# Editing a nanobody against a BrnT family toxin

A proline stood out at this site on the target, a BrnT family toxin from unclassified Demerecviridae. Its rigid, nonpolar ring sat in a helix, on a surface assembled from helices, strands and loops.

Target sequence: MTEARLLANGDIELGQYCLSPHALQRFVERTGQPLEEIFDAIQDAHVDWDYPVKGEADHYAIRSGQMVFICKCVGAMHHIKTAVIAKAKKRRKKA

Starting nanobody: DVQLQASGGGSVQAGGSLRLSCVASQNIDSFFSMGWYRQVPGSQRERVALIMQGIPLYAGSVEGRFTISRDNAKNSIYLQMNNLKPEDSAVYYCRADTDNGYWGQGTQVTVSS

This is the structural model for those sequences.
């Protein structure tokens, strides 16, 4: 269980990130993961500068395993806009 | 579209308790989330408590004082409000899912010092 908190505007705050309950519903539907796993993934995520974030100068990606979240900075708060399941990062070739 | 009826408001002195009820017009088993909101005149509505997949979430201002619960057999959610403060005075609304445009009636909670 995470330490998520409700903000006055209706969004859910999780550390430096916030997202709407609607976005969380879509993340559960899209990923097939229970809500607890999505919270844990956000809390454990790290910035993935290699993940392509097309056309959006103020957007960036964070990753925890196969979960990638696209975030946008708005003032001091980081809004999670969408989540995708990405393939695991390829291991180095043995040759 | 779900119809929701909130009730249980009233007037209490600071430190008192109230229990709000919200009954849905249909089976709530399939709802991802249900929650309680409140609004003071001149302010935007704020989310007070939310229950998502059985996980309760609370606004910091009500932490440790309010408890949201869900009873699927009665198609209801509840908000137990303890140690009420004057700043908790507001009209309280319940809502299912996040993209519904209907707020329905609220129930007035008035906490006097």

All the structures and binding effects here came from computation, and none was measured. Residues are numbered sequentially along each chain, without an antibody numbering scheme.

In the starting model, that proline, target P21, lay against the binder's framework residue R47 and its CDR2 residues L50 and M52. CDR2 also reached target L6 and I12 in the strands and target L35 and E36 in a helix, while binder F32 made contact from CDR1. A script chose the edits and applied each to the best design so far, which I'll call the working design.

## 1. F32I

Here's what F32I did to this binder: it lowered predicted affinity. The CDR1 phenylalanine had rested against target L24, Q25 and V28, and the mutant could not be placed reliably on the target. A smaller, beta-branched side chain may have covered that helix face less well than the flat ring. F32 stayed.

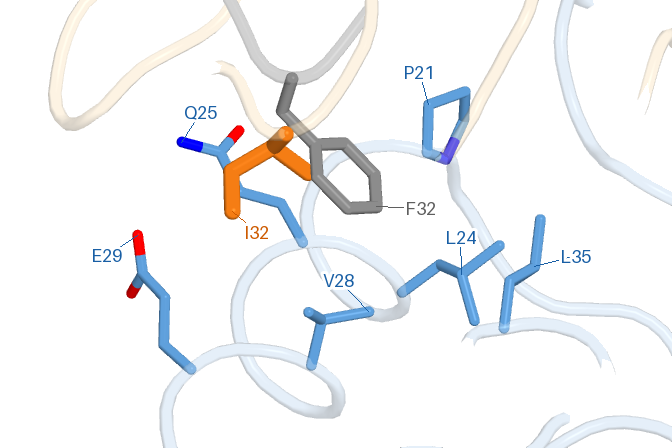
F32I, with the old side chain in gray, the new one in orange and target residues, including L24, Q25 and V28, in blue. Throughout, dashed lines are the polar contacts of just the one model drawn; the text goes by what most predictions agree on, which may be fewer bonds.

## 2. I55L

I55L, when placed in the working design, shifted predicted binding unfavorably. In CDR2, I55 had leaned on target L35 and E36. Leucine is equally large but branches farther from the backbone, so shape may have mattered, though the mutant gave no dependable binding geometry to check. The edit was dropped.

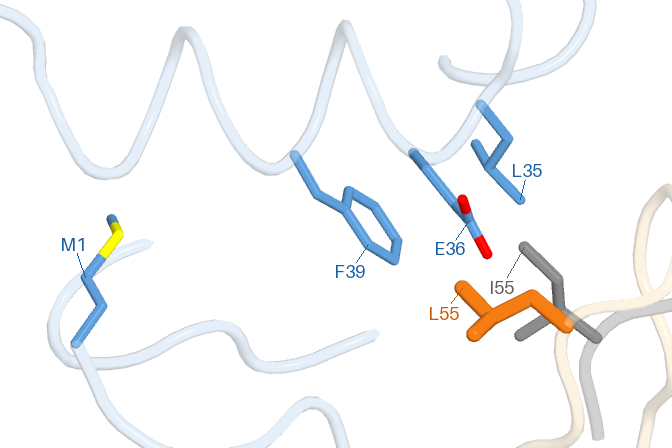
I55L beside target L35, E36 and F39.

## 3. T98D

Engineered into the working design, T98D loosened modelled binding. This CDR3 threonine had only grazed target Q25, and the mutant's placement was uncertain. Aspartate is costly to strip of water without a good partner, which is one possible explanation. The working design was unchanged.

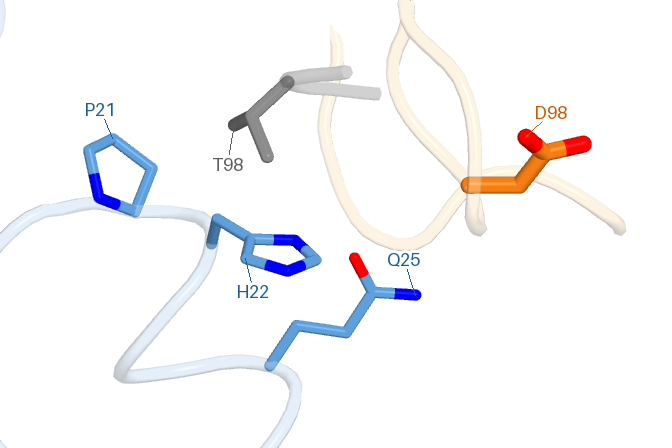
T98D laid onto the earlier design's pose, near target P21, H22 and Q25.

## 4. L50E

The L50E mutant was predicted to bind about as tightly as the working design. L50 in CDR2 had contacted target L6 and P21, whereas glutamate only brushed L6. Elsewhere, binder Q53 gained contact with target V28, and binder M52 lost target L24. Either the leucine contributed little or the shifts offset each other. With no gain, L50 was kept.

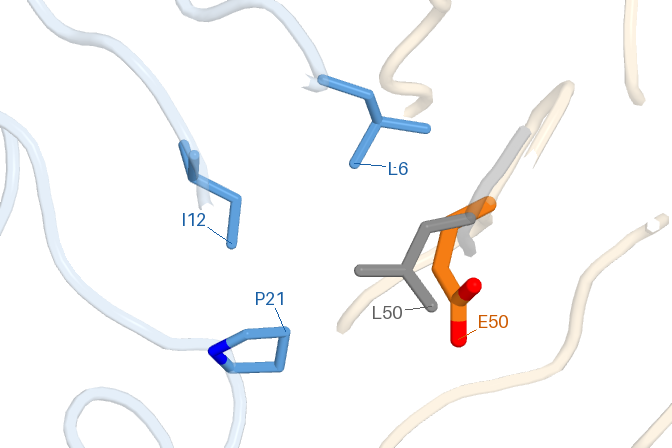
L50E with target L6, I12 and P21.

## 5. L50R

Here's the takeaway for L50R: computed binding deteriorated. The leucine's contacts with target L6 and P21 gave way to a complex too uncertain to interpret. Since glutamate had been tolerated, simply introducing a charge was unlikely to be the cause. Arginine's length, or its positive sign near binder R47, may have been the trouble. L50 stayed again.

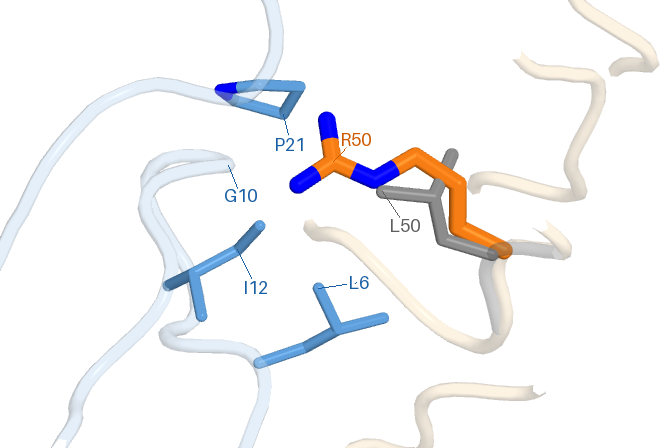
L50R overlaid on the earlier design's pose, with target L6, G10, I12 and P21.

## 6. D99N

D99N lowered this binder's predicted affinity. D99 in CDR3 had no consistent contact with the target, and the mutant found no convincing pose, so the contacts did not explain why removing the charge hurt. The aspartate was retained.

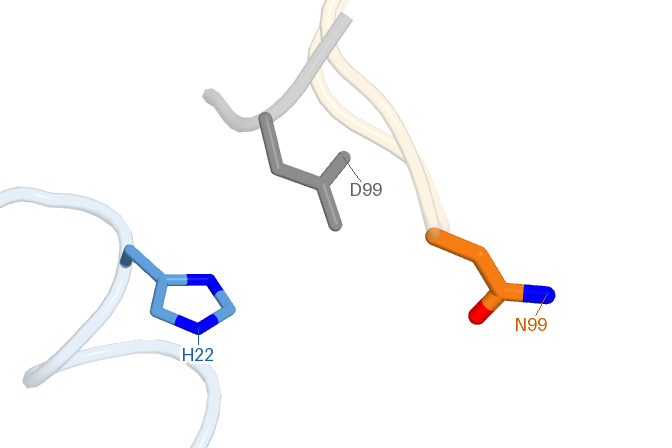
D99N superimposed on the earlier design's pose, near target H22.

## 7. S30R

Placed in the working design, S30R left predicted binding about where it was. Neither serine nor arginine held a contact with the target from this CDR1 position, so the added length and charge presumably had nothing to act on. The edit was not carried forward.

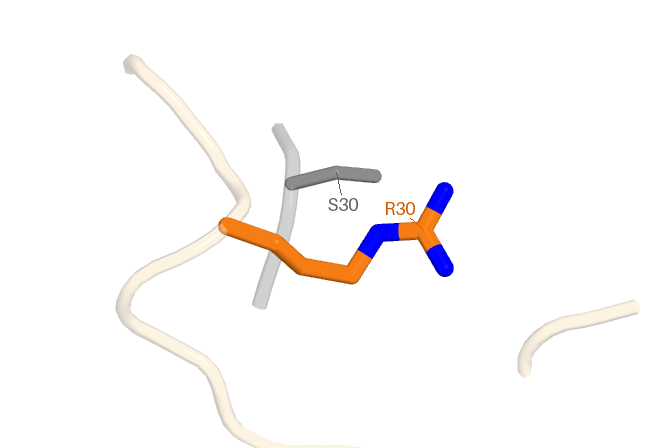
S30R, with no target residue close enough to be drawn.

## 8. L57I

Engineered into the working design, L57I tightened modelled binding. The CDR2 leucine had touched target A4, L6 and I12. Isoleucine kept those contacts and added target R5 and F39. Moving the branch closer to the backbone apparently gave a better fit to this largely nonpolar patch between strands and helix. The mutant became the working design.

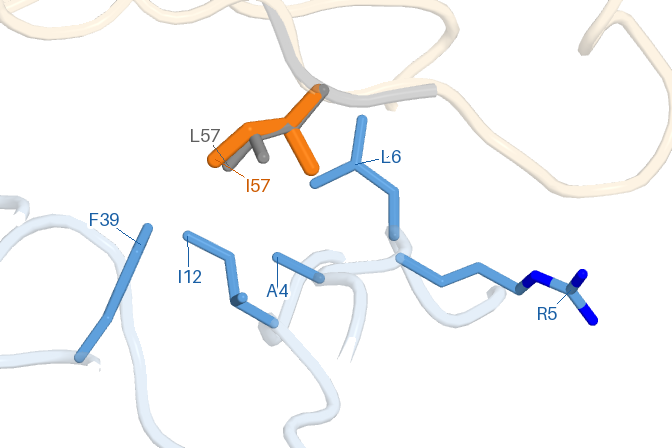
L57I among target A4, R5, L6, I12 and F39.

## 9. I55R

The I55R mutant was expected to bind about as tightly as the new working design. Arginine preserved the contacts with target L35 and E36, reached target F39 and formed a salt bridge with E36. The cost of desolvating and ordering a long charged side chain may have cancelled those gains. I55 remained.

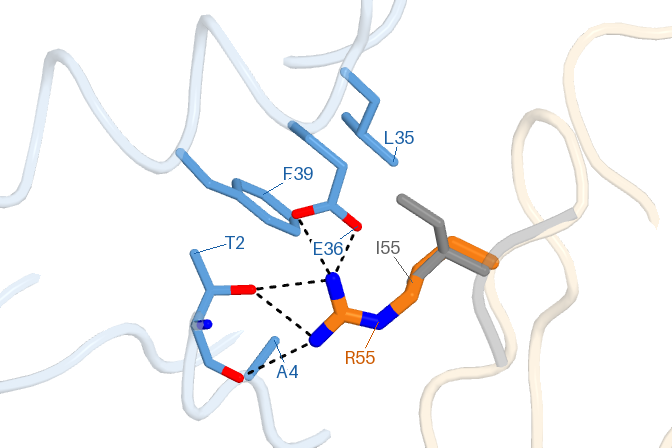
I55R alongside target L35, E36 and F39.

## 10. F32I on the L57I background

Here's the takeaway for F32I with I57 in place: predicted binding deteriorated sharply. The binder's ring had been lying against target L24, Q25, V28 and L35, and isoleucine once more left no trustworthy pose. The improved CDR2 evidently could not make up for losing the ring, and F32 was kept.

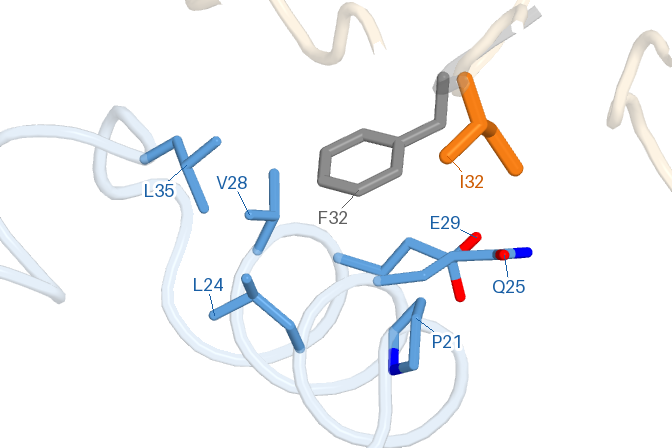
F32I with target residues including L24, Q25, V28 and L35.

## 11. T98L

Here's what T98L did: it raised predicted affinity. In the working design the threonine had no lasting target contact, while leucine settled against target P21 and H22. Binder M52 lost its contact with target I12 along the way.

The proline and histidine rings offer surfaces that a larger nonpolar side chain can cover, which could explain why leucine helped where the short, charged aspartate had hurt. T98L joined L57I in the working design.

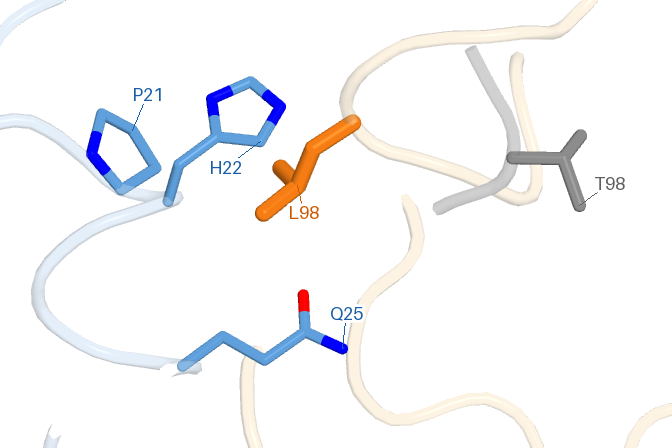
T98L near target P21, H22 and Q25, with the old binder laid onto the new pose.

## 12. I57L

I57L, when placed in the working design, shifted computed binding very unfavorably. Going back to leucine kept target A4, L6 and I12 but gave up target R5 and F39, exactly the contacts isoleucine had added. This supported the idea that branch position mattered here. I57 stayed.

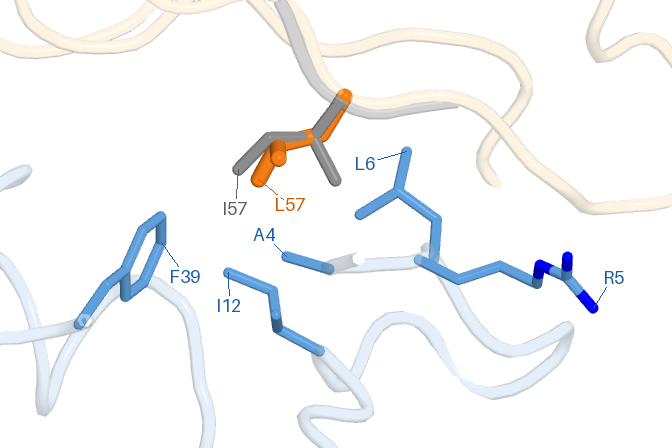
I57L among target A4, R5, L6, I12 and F39.

## 13. Y58S

Built into the working design, Y58S loosened predicted binding. Both residues made the same backbone-to-backbone hydrogen bond from CDR2 to target L6, and binder I55 even gained contact with target F39, so the contacts did not account for the loss. The tyrosine may have helped hold the binder's own structure in shape. It was retained.

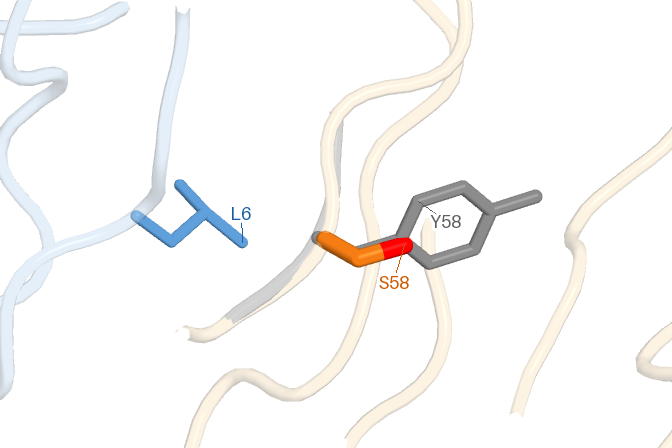
Y58S next to target L6.

## 14. F32L

The F32L mutant was predicted to bind less tightly than the working design. Leucine kept the ring's contacts at this stage, target Q25 and V28, and added target E29. Binder S33 gained a hydrogen bond to target Q25, and binder M52 also met that glutamine. However, M52 lost target P21, and binder L50 lost target L6.

The smaller side chain may have shifted the interface, trading nonpolar contacts for less useful polar ones. The edit was discarded.

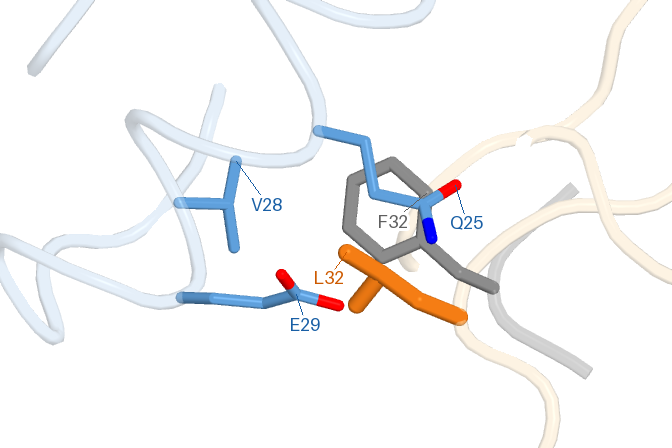
F32L with target Q25, V28 and E29.

## 15. D99H

The takeaway for D99H was that modelled binding deteriorated. By now, binder D99 lay against target H22 and hydrogen-bonded to it. Histidine still touched H22, but it also reached target Q25 and made its hydrogen bond there instead. Together with D99N, this suggested that the carboxylate was useful, although the H22 bond could not explain that earlier result. D99 stayed.

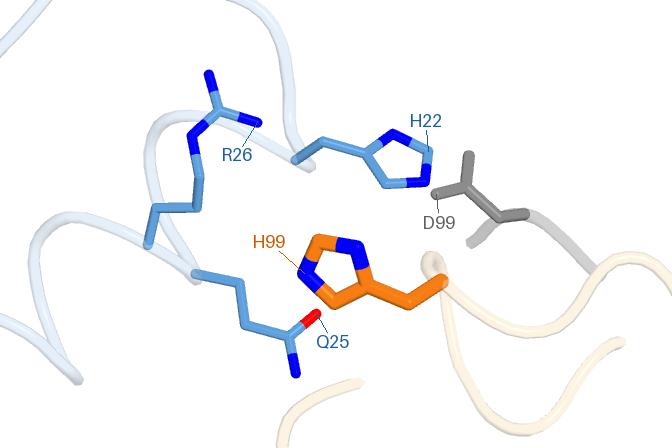
D99H beside target H22, Q25 and R26.

## 16. A59L

Here's what A59L did to the binder: it raised computed affinity. The CDR2 alanine had only skimmed target R5 and L6, whereas leucine made firm contact with L6. The longer side chain probably buried more of that nonpolar strand residue, right beside the backbone hydrogen bond from binder Y58. A59L was carried forward.

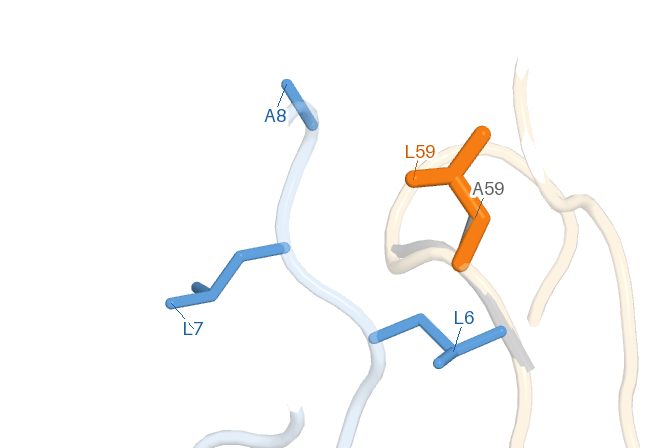
A59L with target L6, L7 and A8.

## 17. M52Y

Placed in the working design, M52Y shifted predicted binding strongly for the worse. The CDR2 methionine had nestled among target P21, L24 and L35. Tyrosine kept these, added target I12 and hydrogen-bonded to the backbone of P21, a residue that binder R47 now touched too. But binder Q53 lost both its packing against target L35 and its hydrogen bond to that residue's backbone.

The rigid ring may have displaced its neighbor where flexible methionine had left room. M52 was kept.

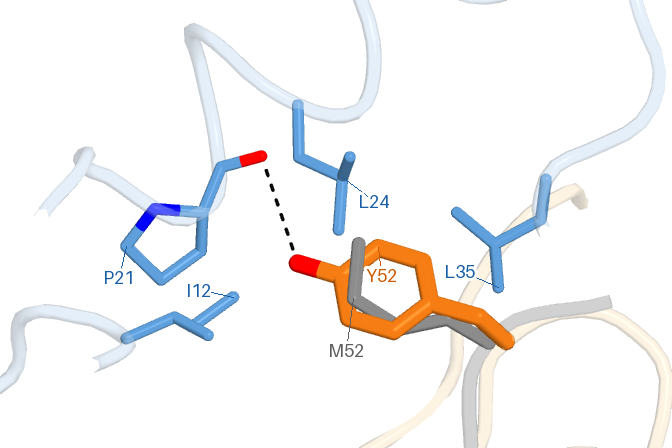
M52Y among target I12, P21, L24 and L35.

## 18. F32D

Engineered into the working design, F32D loosened modelled binding. Phenylalanine had covered target Q25 and V28, while aspartate made no sustained contact. Binder S33 gained a hydrogen bond to target Q25, binder M52 traded target P21 for Q25, and binder R47 picked up target P21. Binder Q53 no longer packed against target L35.

A short, charged group was probably a poor cover for the target's valine, and the rearrangement did not appear to compensate. The edit was dropped.

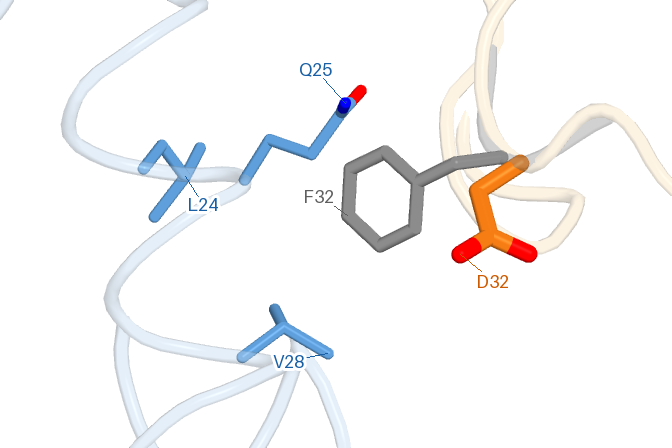
F32D near target L24, Q25 and V28.

## What the predictions favored

The best design carried L57I, A59L and T98L, and was predicted to bind far better than the starting nanobody, with a confidently modelled interface.

Final sequence: DVQLQASGGGSVQAGGSLRLSCVASQNIDSFFSMGWYRQVPGSQRERVALIMQGIPIYLGSVEGRFTISRDNAKNSIYLQMNNLKPEDSAVYYCRADLDNGYWGQGTQVTVSS

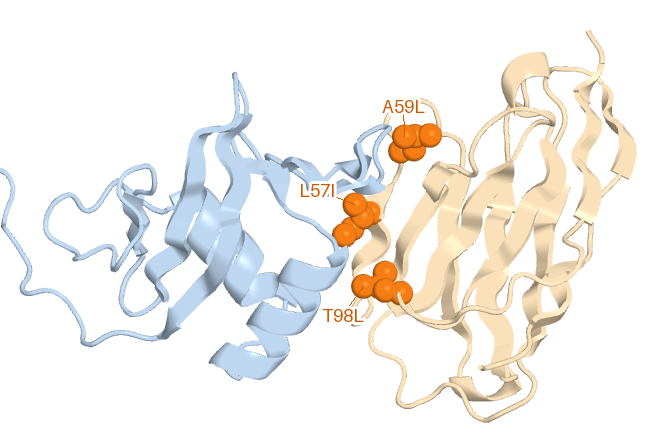
The whole final complex, with the target in pale blue, the binder in pale orange and the side chains that differ from the start as orange spheres.

The predictions favored well-shaped nonpolar side chains on the binder: isoleucine at 57 against the target's strands and F39, leucine at 59 on target L6, and leucine at 98 over target P21 and H22. They also favored keeping the aromatic F32 against target Q25 and V28, and the flexible M52 among target P21, L24 and L35.

Polar contacts surrounded that packing. Binder R47, Q53 and Y58 hydrogen-bonded to the target backbone at G10, L35 and L6, respectively, and binder D99 bonded to target H22. Framework E63 formed a salt bridge with target R5 while sitting near the like charge of target E3. Binder R47, Q53 and E63 were never edited, so their worth remained untested.

On the binder, the predictions argued against smaller side chains at 32, tyrosine at 52, leucine at 55 or 57, arginine at 50, serine at 58, aspartate at 98 and removing the acid at 99. Mutants that added a salt bridge or hydrogen bond at the edited position brought no predicted gain, while each edit that was kept fitted an aliphatic side chain more fully against the target.